# Mutations in an antibody Fv modelled against a lipoyl-binding domain

The target was a lipoyl-binding domain-containing protein from Alphaproteobacteria.

Target sequence: MKIRVKVPKLGLTIEEVTLSSWEKNEGDSVAADEVIATVEGDKANFEVVSPAAGRLLQRVANVGDLVPIGGEIAIVEIG

Starting Fv, numbered sequentially along each chain: VH: QVQLVQSGAEVKKPGASVKVSCKASGYTFTRFAIHWVRQAPGQGLEWMGNIFPRAGRTNYAEKFKNRVTMTRDTSISTAYMELSRLRSDDTAVYYCARSDTQTGEVYWGQGTLVTVSS VL: DIVMTQSPLSLPVTPGEPASISCRSSQNVLNGNGINLLEWYLQKPGQSPQLLIYKGSNRASGVPDRFSGSGSGTDFTLKISRVEAEDVGVYYCFQTFDVPFTFGQGTKVEIK

Here is the predicted structure of the unmutated complex.
């Protein structure tokens, strides 16, 4: 089963973020709520976590990308 | 039109520090990373790191991590690269560049020559 | 770190003839959307680098169509269909898949 990880809502006014770093590589095991990426929005950095335990299957967004809130950044494989 | 204008050439002694500026214009400064790349005389290009101006997050190449500091001042749309404990092999042209990963638009500064000599 | 290896490192050419430069990455630079995070730059003598190709095969704005990029994953090629005198300089491949971003060693193209 595959879950698509998306940029969560990060407050009232943030509509897009910049992906600034990956904290996990493709193929790495991830726990539920484990940080997989850091994004920059407004004047702060925010962490994007995996919603479930699994494996980081693919990175979809790239470092430097502008990604809207709700935009997909990764695919996690469960099971 | 996008333009990156760098500070002028510097001559430094070993052990000193240098701070190179990169003033950006023609775009929303905070939306795109600024990359720093250097080139020693007769040598290839070497990526040093980048800074994301909105919150100031940096990524550094391991080679420079303990000696480089990248900063920015968003009020004047300017990025800075400071390299400390200079050695003769830090003699190079230092470039800033802005990349838009989605459109493939890349703009480079004119380069700043830093000469480190005794 | 992803190592980018170019071949040849020196490429003397006759104007009007084709030229080809190879770049191999030590790791796959193709992302989950099928995008190769691979760029080609030209640095003409005395100038800042200029982007020629992004995403493996897309020509940057203003780049003549005699330049083309091909390949995927770990193997990439830049081709110049007919070399002109203005094409002299050093060509670099560059990956943006993983930090640190890394350049190839450069290929010096010159008129023989």
């Amino acid at each position: 089963m595959k879950i698509r990880v998306k940029v969560p809502k990060l407050g009232l006014t943030i509509e897009e973020v910049t992906l600034s770093s990956w904290e996990k590589n493709e193929g790495d095991s991830v726990a539920a709520d484990e940080v997989i990426a850091t994004v920059e929005g407004d004047k702060a950095n925010f962490e994007v976590v995996s919603p479930a335990a699994g494996r980081l299957l693919q990175r979809v967004a790239n470092v430097g990308d502008l990604v809207p809130i709700g935009g997909e950044i990764a695919i996690v494989e469960i099971g | 039109q996008v333009q990156l204008v760098q500070s002028g050439a510097e001559v430094k002694k070993p052990g000193a520090s240098v701070k190179v500026s990169c003033k950006a214009s023609g775009y929303t400064f905070t939306r795109f990373a600024i990359h720093w790349v250097r080139q020693a005389p007769g040598q290839g290009l070497e990526w040093m790191g980048n800074i994301f101006p909105r919150a100031g997050r940096t990524n550094y190449a391991e080679k420079f991590k303990n000696r480089v500091t990248m900063t920015r001042d968003t009020s004047i749309s300017t990025a800075y690269m400071e390299l400390s404990r200079l050695r003769s092999d830090d003699t190079a042209v230092y470039y800033c560049a802005r990349s838009d990963t989605q459109t493939g638009e890349v703009y480079w500064g004119q380069g700043t020559l830093v000469t480190v000599s005794s | 770190d992803i190592v980018m290896t170019q071949s040849p490192l020196s490429l003397p050419v006759t104007p009007g003839e084709p030229a080809s430069i190879s770049c191999r990455s030590s790791q796959n630079v193709l992302n989950g959307n099928g995008i190769n995070l691979l760029e080609w730059y030209l640095q003409k003598p005395g100038q800042s680098p200029q982007l020629l190709i992004y995403k493996g095969s897309n020509r940057a704005s203003g780049v003549p169509d005699r330049f083309s990029g091909s390949g995927s994953g770990t193997d990439f090629t830049l081709k110049i269909s007919r070399v002109e005198a203005e094409d002299v300089g050093v060509y670099y491949c560059f990956q943006t898949f993983d930090v640190p971003f890394t350049f190839g060693q450069g290929t010096k193209v010159e008129i023989k």

Nothing was measured in the laboratory: the structures were predicted, and each effect was judged by computation.

Step 1. VH T101→S was paired with VL F97→Y. In CDR-H3, T101 had packed on target G64 and hydrogen-bonded to target D65, while F97 in CDR-L3 had grazed target E26 and R59. Computed binding went down, and the starting design remained the baseline. Y97 gained a hydrogen bond to E26, but S101 only brushed D65, a loss that may have outweighed the gain.

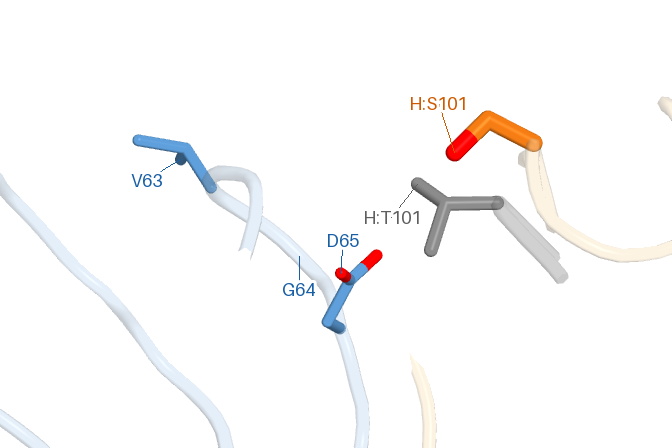
VH T101→S beside target V63, G64 and D65, with the old side chain in gray, the new one in orange and target residues in blue. Each close-up shows one of several predicted models, with close polar atoms joined by dashes; a bond that most other predictions lack is treated as absent in the text.

Step 2. The mutations were VH R54→H and VL G32→A. R54 in CDR-H2 had lain against target E40, G41 and D42, bonding to E40 through its backbone. G32 in CDR-L1 had shared a backbone hydrogen bond with target R59. Computed binding fell sharply, and both were discarded. No reliable pose emerged. Histidine may suit the acidic patch less well than arginine, or alanine may have strained a backbone conformation that needed glycine.

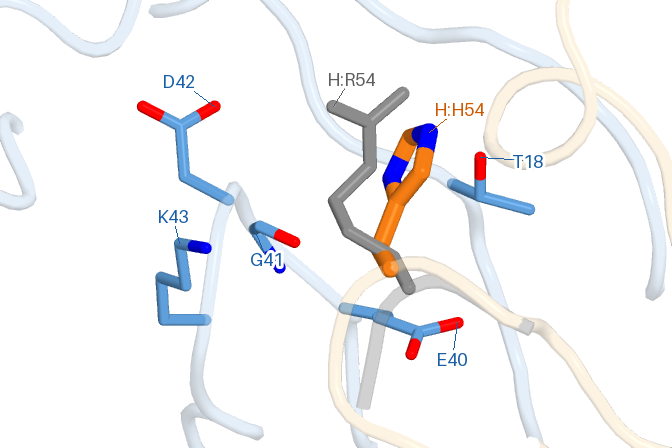
VH R54→H near target E40, G41, D42 and K43.

Step 3. VH R57→K accompanied VL L37→V. R57 had packed on target S20 and T38, hydrogen-bonded to S21 and formed a salt bridge with E23. L37 had rested on target N62. Computed binding went up, making this the new baseline. K57 retained only the S20 packing, V37 still met N62, and VH T101 lost its hold on target G64 and D65. These contacts did not explain the gain.

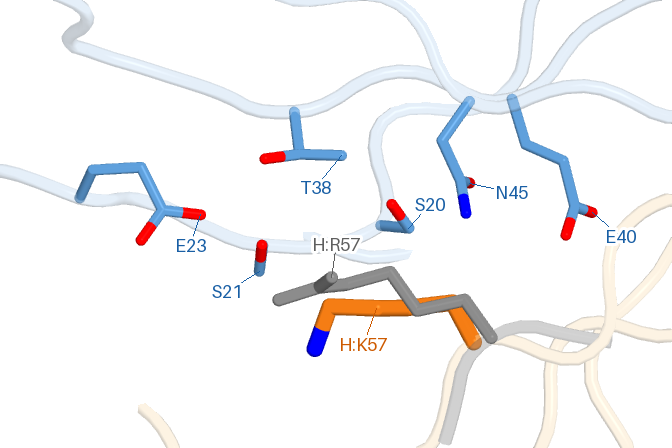
VH R57→K near target S20, S21, E23 and T38.

Step 4. VH P53→Y was combined with VL F97→Y. P53 had made marginal contact with target E40, as had F97 with target E26 and R59. The pair raised computed binding and was carried forward. Y53 remained peripheral, and VH F32 lost its packing on target L66. Y97, however, packed on and hydrogen-bonded to E26, and its backbone bonded to target N62. A hydroxyl suits a carboxylate neighbor, though the same mutation had been part of the decline in step 1.

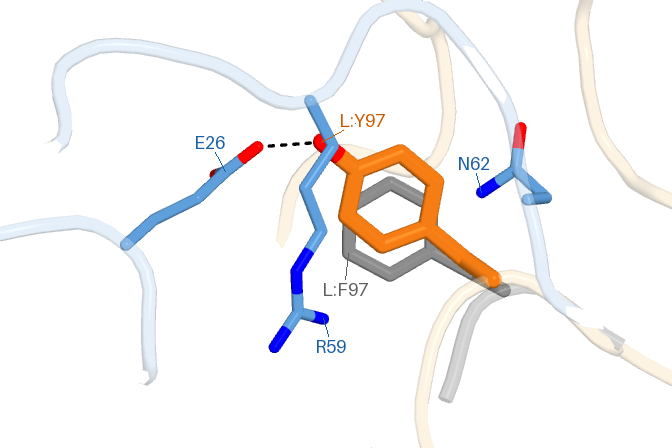
VL F97→Y near target E26, R59 and N62.

Step 5. This step made VH Y53→W, VL N31→Q and VL F101→Y. Y53 had skimmed target E40, N31 had hydrogen-bonded to target N62 and the V60 backbone, and F101 had packed on target V63. Computed binding went down, so the baseline stood. W53 stayed marginal, Q31 kept the V60 bond but merely packed on A61 and N62, and Y101 hardly reached V63. The lost hydrogen bond or the looser hydrophobic contact could have been responsible.

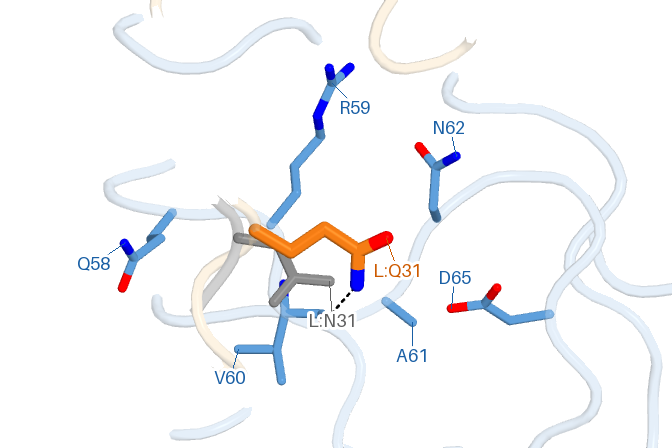
VL N31→Q near target V60, A61 and N62.

Step 6. VH F52→I, VL L30→H and VL Y97→W were introduced together. F52 had covered target T18, S20, V63 and G64. L30 had grazed target Q58, and Y97 had engaged target E26 and N62. A steep drop in computed binding followed, and none was kept. The complex could not be modelled with confidence. Branched isoleucine may have failed to replace a flat ring, although tryptophan also removed the hydroxyl facing E26.

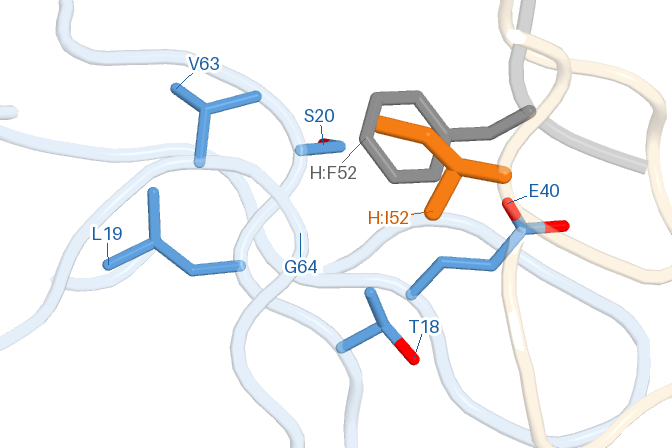
VH F52→I near target T18, S20, V63 and G64.

Step 7. VH N50→G and F52→Y were tested with VL N33→R. N50 had lightly touched target V63, beside the patch under F52, and N33 had packed on target V60. Computed binding went far down, leaving the baseline unchanged. There was again no dependable pose. Tyrosine preserved the ring, so the site may lack room for a hydroxyl, but either accompanying mutation could have caused the loss.

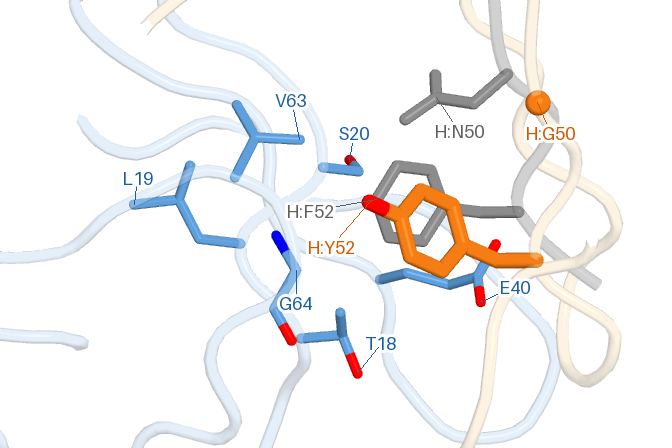
VH F52→Y and N50→G near target T18, S20, V63 and G64.

Step 8. Three VH mutations were combined: T30→K, T101→S and Q102→G. T30 had no steady target contact. T101 had by now only brushed target G64 and D65, and Q102 had grazed target L66. Computed binding rose, and all three entered the baseline. K30 made no stable contact, S101 packed on L66, and G102 lay lightly against G64 and L66. VH R31 gained hydrogen bonds to the target backbone at E40 and G41, and VH R54 gained one at D42. A smaller CDR-H3 may have let VH settle more closely. Unlike in step 1, T101 had little left to lose.

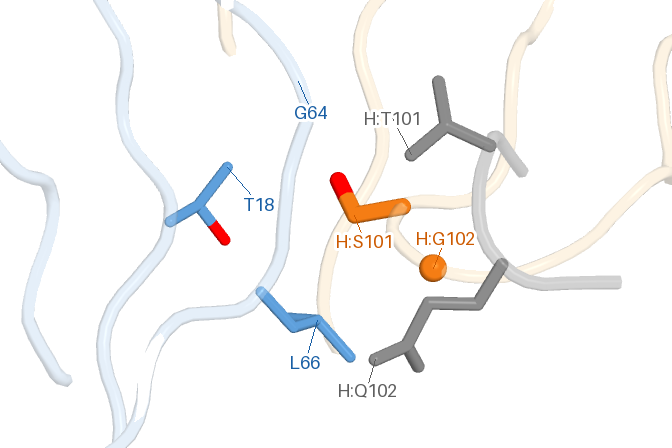
VH T101→S and Q102→G near target T18, G64 and L66, with the old binder laid onto the new pose.

Step 9. VH R31→N and K57→N were joined by VL T96→L. R31 in CDR-H1 had bonded to the backbone of target E16, E40 and G41 and formed a salt bridge with D42. In this baseline, K57 packed on target S20, S21 and T38 and paired with E23. T96 had skimmed target N62. Computed binding declined, and the set was dropped. N31 only packed on target L66, N57 hydrogen-bonded to S20 and S21, and L96 stayed marginal. Losing two salt bridges probably outweighed the new bonds.

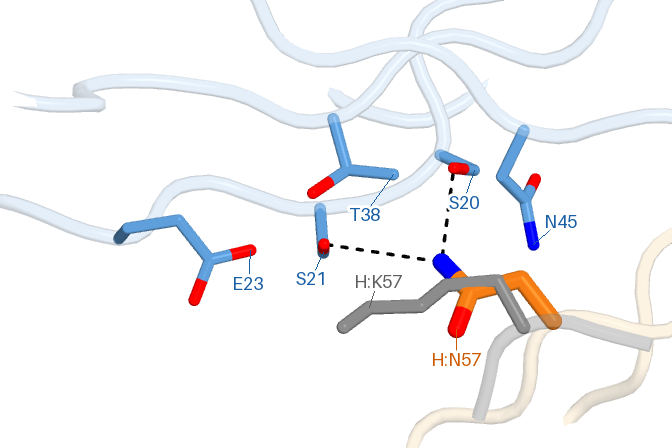
VH K57→N near target S20, S21, E23 and T38.

Step 10. The mutations were VH K57→R, VH S101→G and VL L30→A. K57 had contacted target S20, S21, T38 and E23, S101 had rested on target L66, and L30 had grazed target Q58. Computed binding dropped heavily, and the baseline was retained. R57 kept the E23 salt bridge and bonded to S21, but G101 left L66 and A30 had no steady contact. VH N59 lost its bond to target S21, and VL N33 its packing on target V60. These small losses did not clearly account for so large a fall.

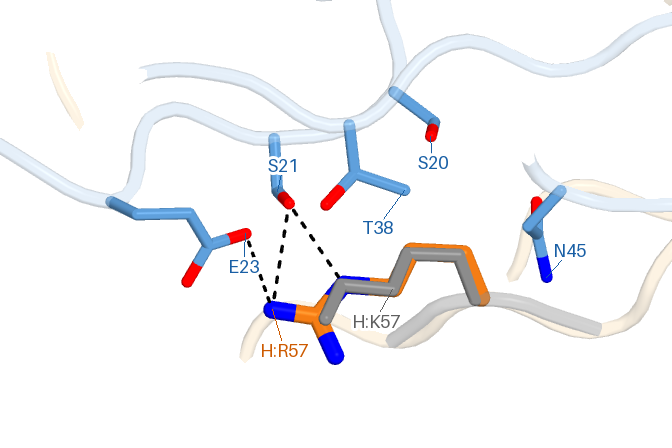
VH K57→R near target S20, S21, E23 and T38.

Step 11. VH F52→L was paired with VL Y97→F. F52 had spanned target T18, S20, V63 and G64, while Y97 had bonded to target E26 and N62. Computed binding went down steeply, and neither was adopted. No trustworthy pose was obtained. Because earlier designs had docked with F97, the loss of the F52 ring was the likelier cause.

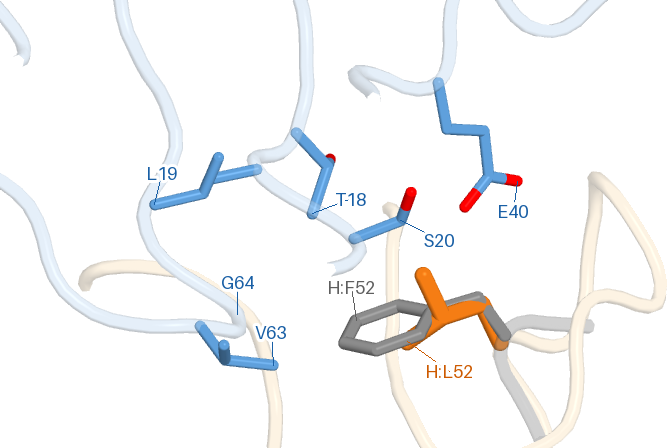
VH F52→L near target T18, S20, V63 and G64.

Step 12. VH A55→V was made alongside VL F101→I. A55 had packed on target E40 and A44, with backbone hydrogen bonds to E40 and N45. F101 had lain on target V63. The result was a large decrease in computed binding, so the baseline held. The pose was too uncertain to interpret. Valine may have crowded the close backbone approach, or isoleucine may have fitted V63 poorly.

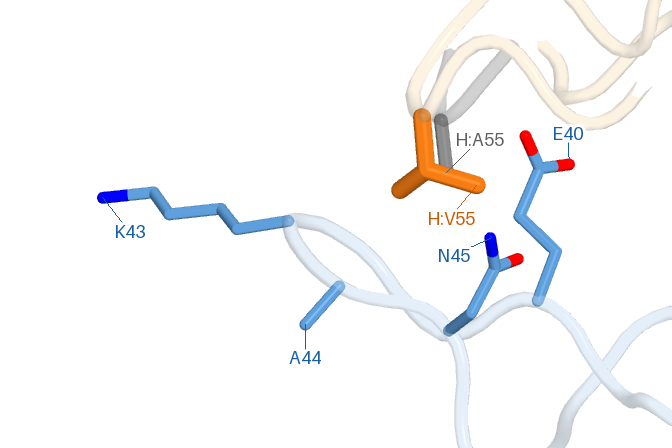
VH A55→V near target E40, K43, A44 and N45.

Step 13. Two VL mutations, N33→F and T96→S, came next. N33 had packed on target V60, and T96 had brushed target N62. Computed binding went down, and both were set aside. F33 covered V60 and A61, while S96 remained peripheral. VL G32 switched its backbone bond from target R59 to V60, VL N31 lost its V60 bond, and VL V37 left N62. The larger ring may have displaced CDR-L1.

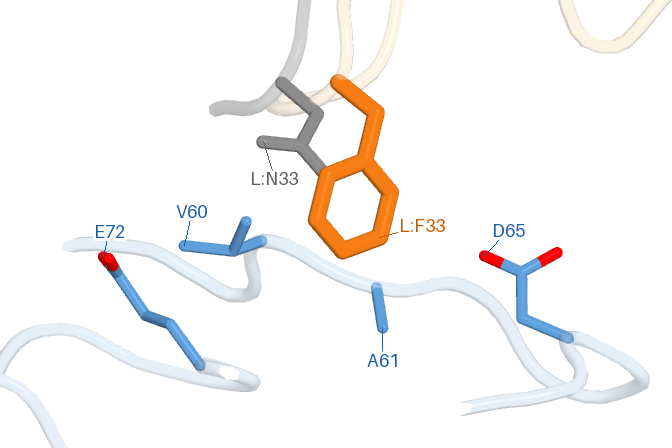
VL N33→F near target V60, A61 and D65.

Step 14. VH A55→H was combined with VL Y97→H. A55 had sat against target E40, A44 and N45, and Y97 had engaged target E26 and N62. Computed binding fell a long way, and the baseline was unchanged. H55 added contacts, including bonds to the target G41 and A44 backbone, but lost the backbone bond to N45. H97 no longer reached E26, and VH R31, R54 and N59 each lost a hydrogen bond. As with valine, extra bulk at position 55 may have disturbed its neighbors.

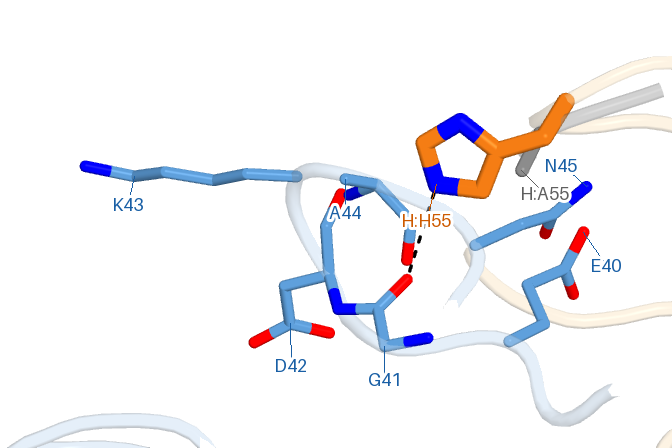
VH A55→H near target E40, G41, K43, A44 and N45.

Step 15. VH R31→Y, VH R54→H and VL V37→N were tested together. Both arginines had formed salt bridges with target D42 and hydrogen bonds around E40, and V37 had packed on target N62. Computed binding decreased, and the mutations were not kept. Y31 packed broadly and bonded to the target E16 and D42 backbone, and N37 bonded to N62, but H54 touched only target K43. The added contacts apparently could not replace the charge pairing at D42.

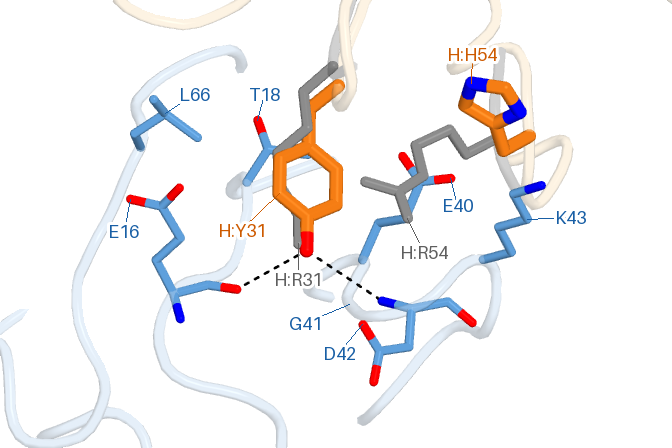
VH R31→Y and R54→H near target E16, E40, G41, D42 and K43.

The best design was that of step 8, carrying VH T30→K, P53→Y, R57→K, T101→S and Q102→G with VL L37→V and F97→Y. Its interface was modelled with confidence, and its computed binding was far above that of the start.

Final Fv: VH: QVQLVQSGAEVKKPGASVKVSCKASGYTFKRFAIHWVRQAPGQGLEWMGNIFYRAGKTNYAEKFKNRVTMTRDTSISTAYMELSRLRSDDTAVYYCARSDSGTGEVYWGQGTLVTVSS VL: DIVMTQSPLSLPVTPGEPASISCRSSQNVLNGNGINVLEWYLQKPGQSPQLLIYKGSNRASGVPDRFSGSGSGTDFTLKISRVEAEDVGVYYCFQTYDVPFTFGQGTKVEIK

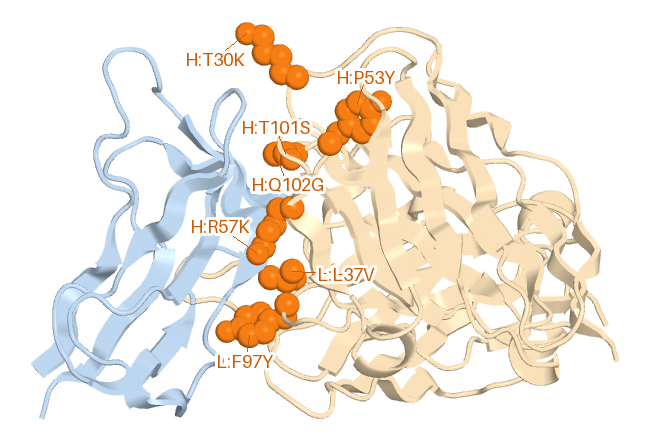
The final complex, with the target in pale blue, the binder in pale orange and side chains that differ from the start as orange spheres.

No mutation was tested alone, so the preferences at each position are inferences. In VH, the predictions favored phenylalanine at 52 over target T18, S20, V63 and G64, and a small alanine at 55 against E40 and A44. They favored arginines at 31 and 54 for the acidic region around target D42, lysine at 57 near E23, and N59 bonding to S20 and S21. A compact S101 and G102 suited the surface at target L66.

In VL, the predictions favored keeping N31, G32 and N33 along target R59 to N62, with V37 on N62. They also favored tyrosine at 97 for target E26, D98 paired with R59, and phenylalanine at 101 on V63. The changes to avoid, on these predictions, were replacing VH F52, enlarging VH A55, removing the positive charges, and adding bulk that shifts CDR-L1, even where the new side chain made more contacts of its own.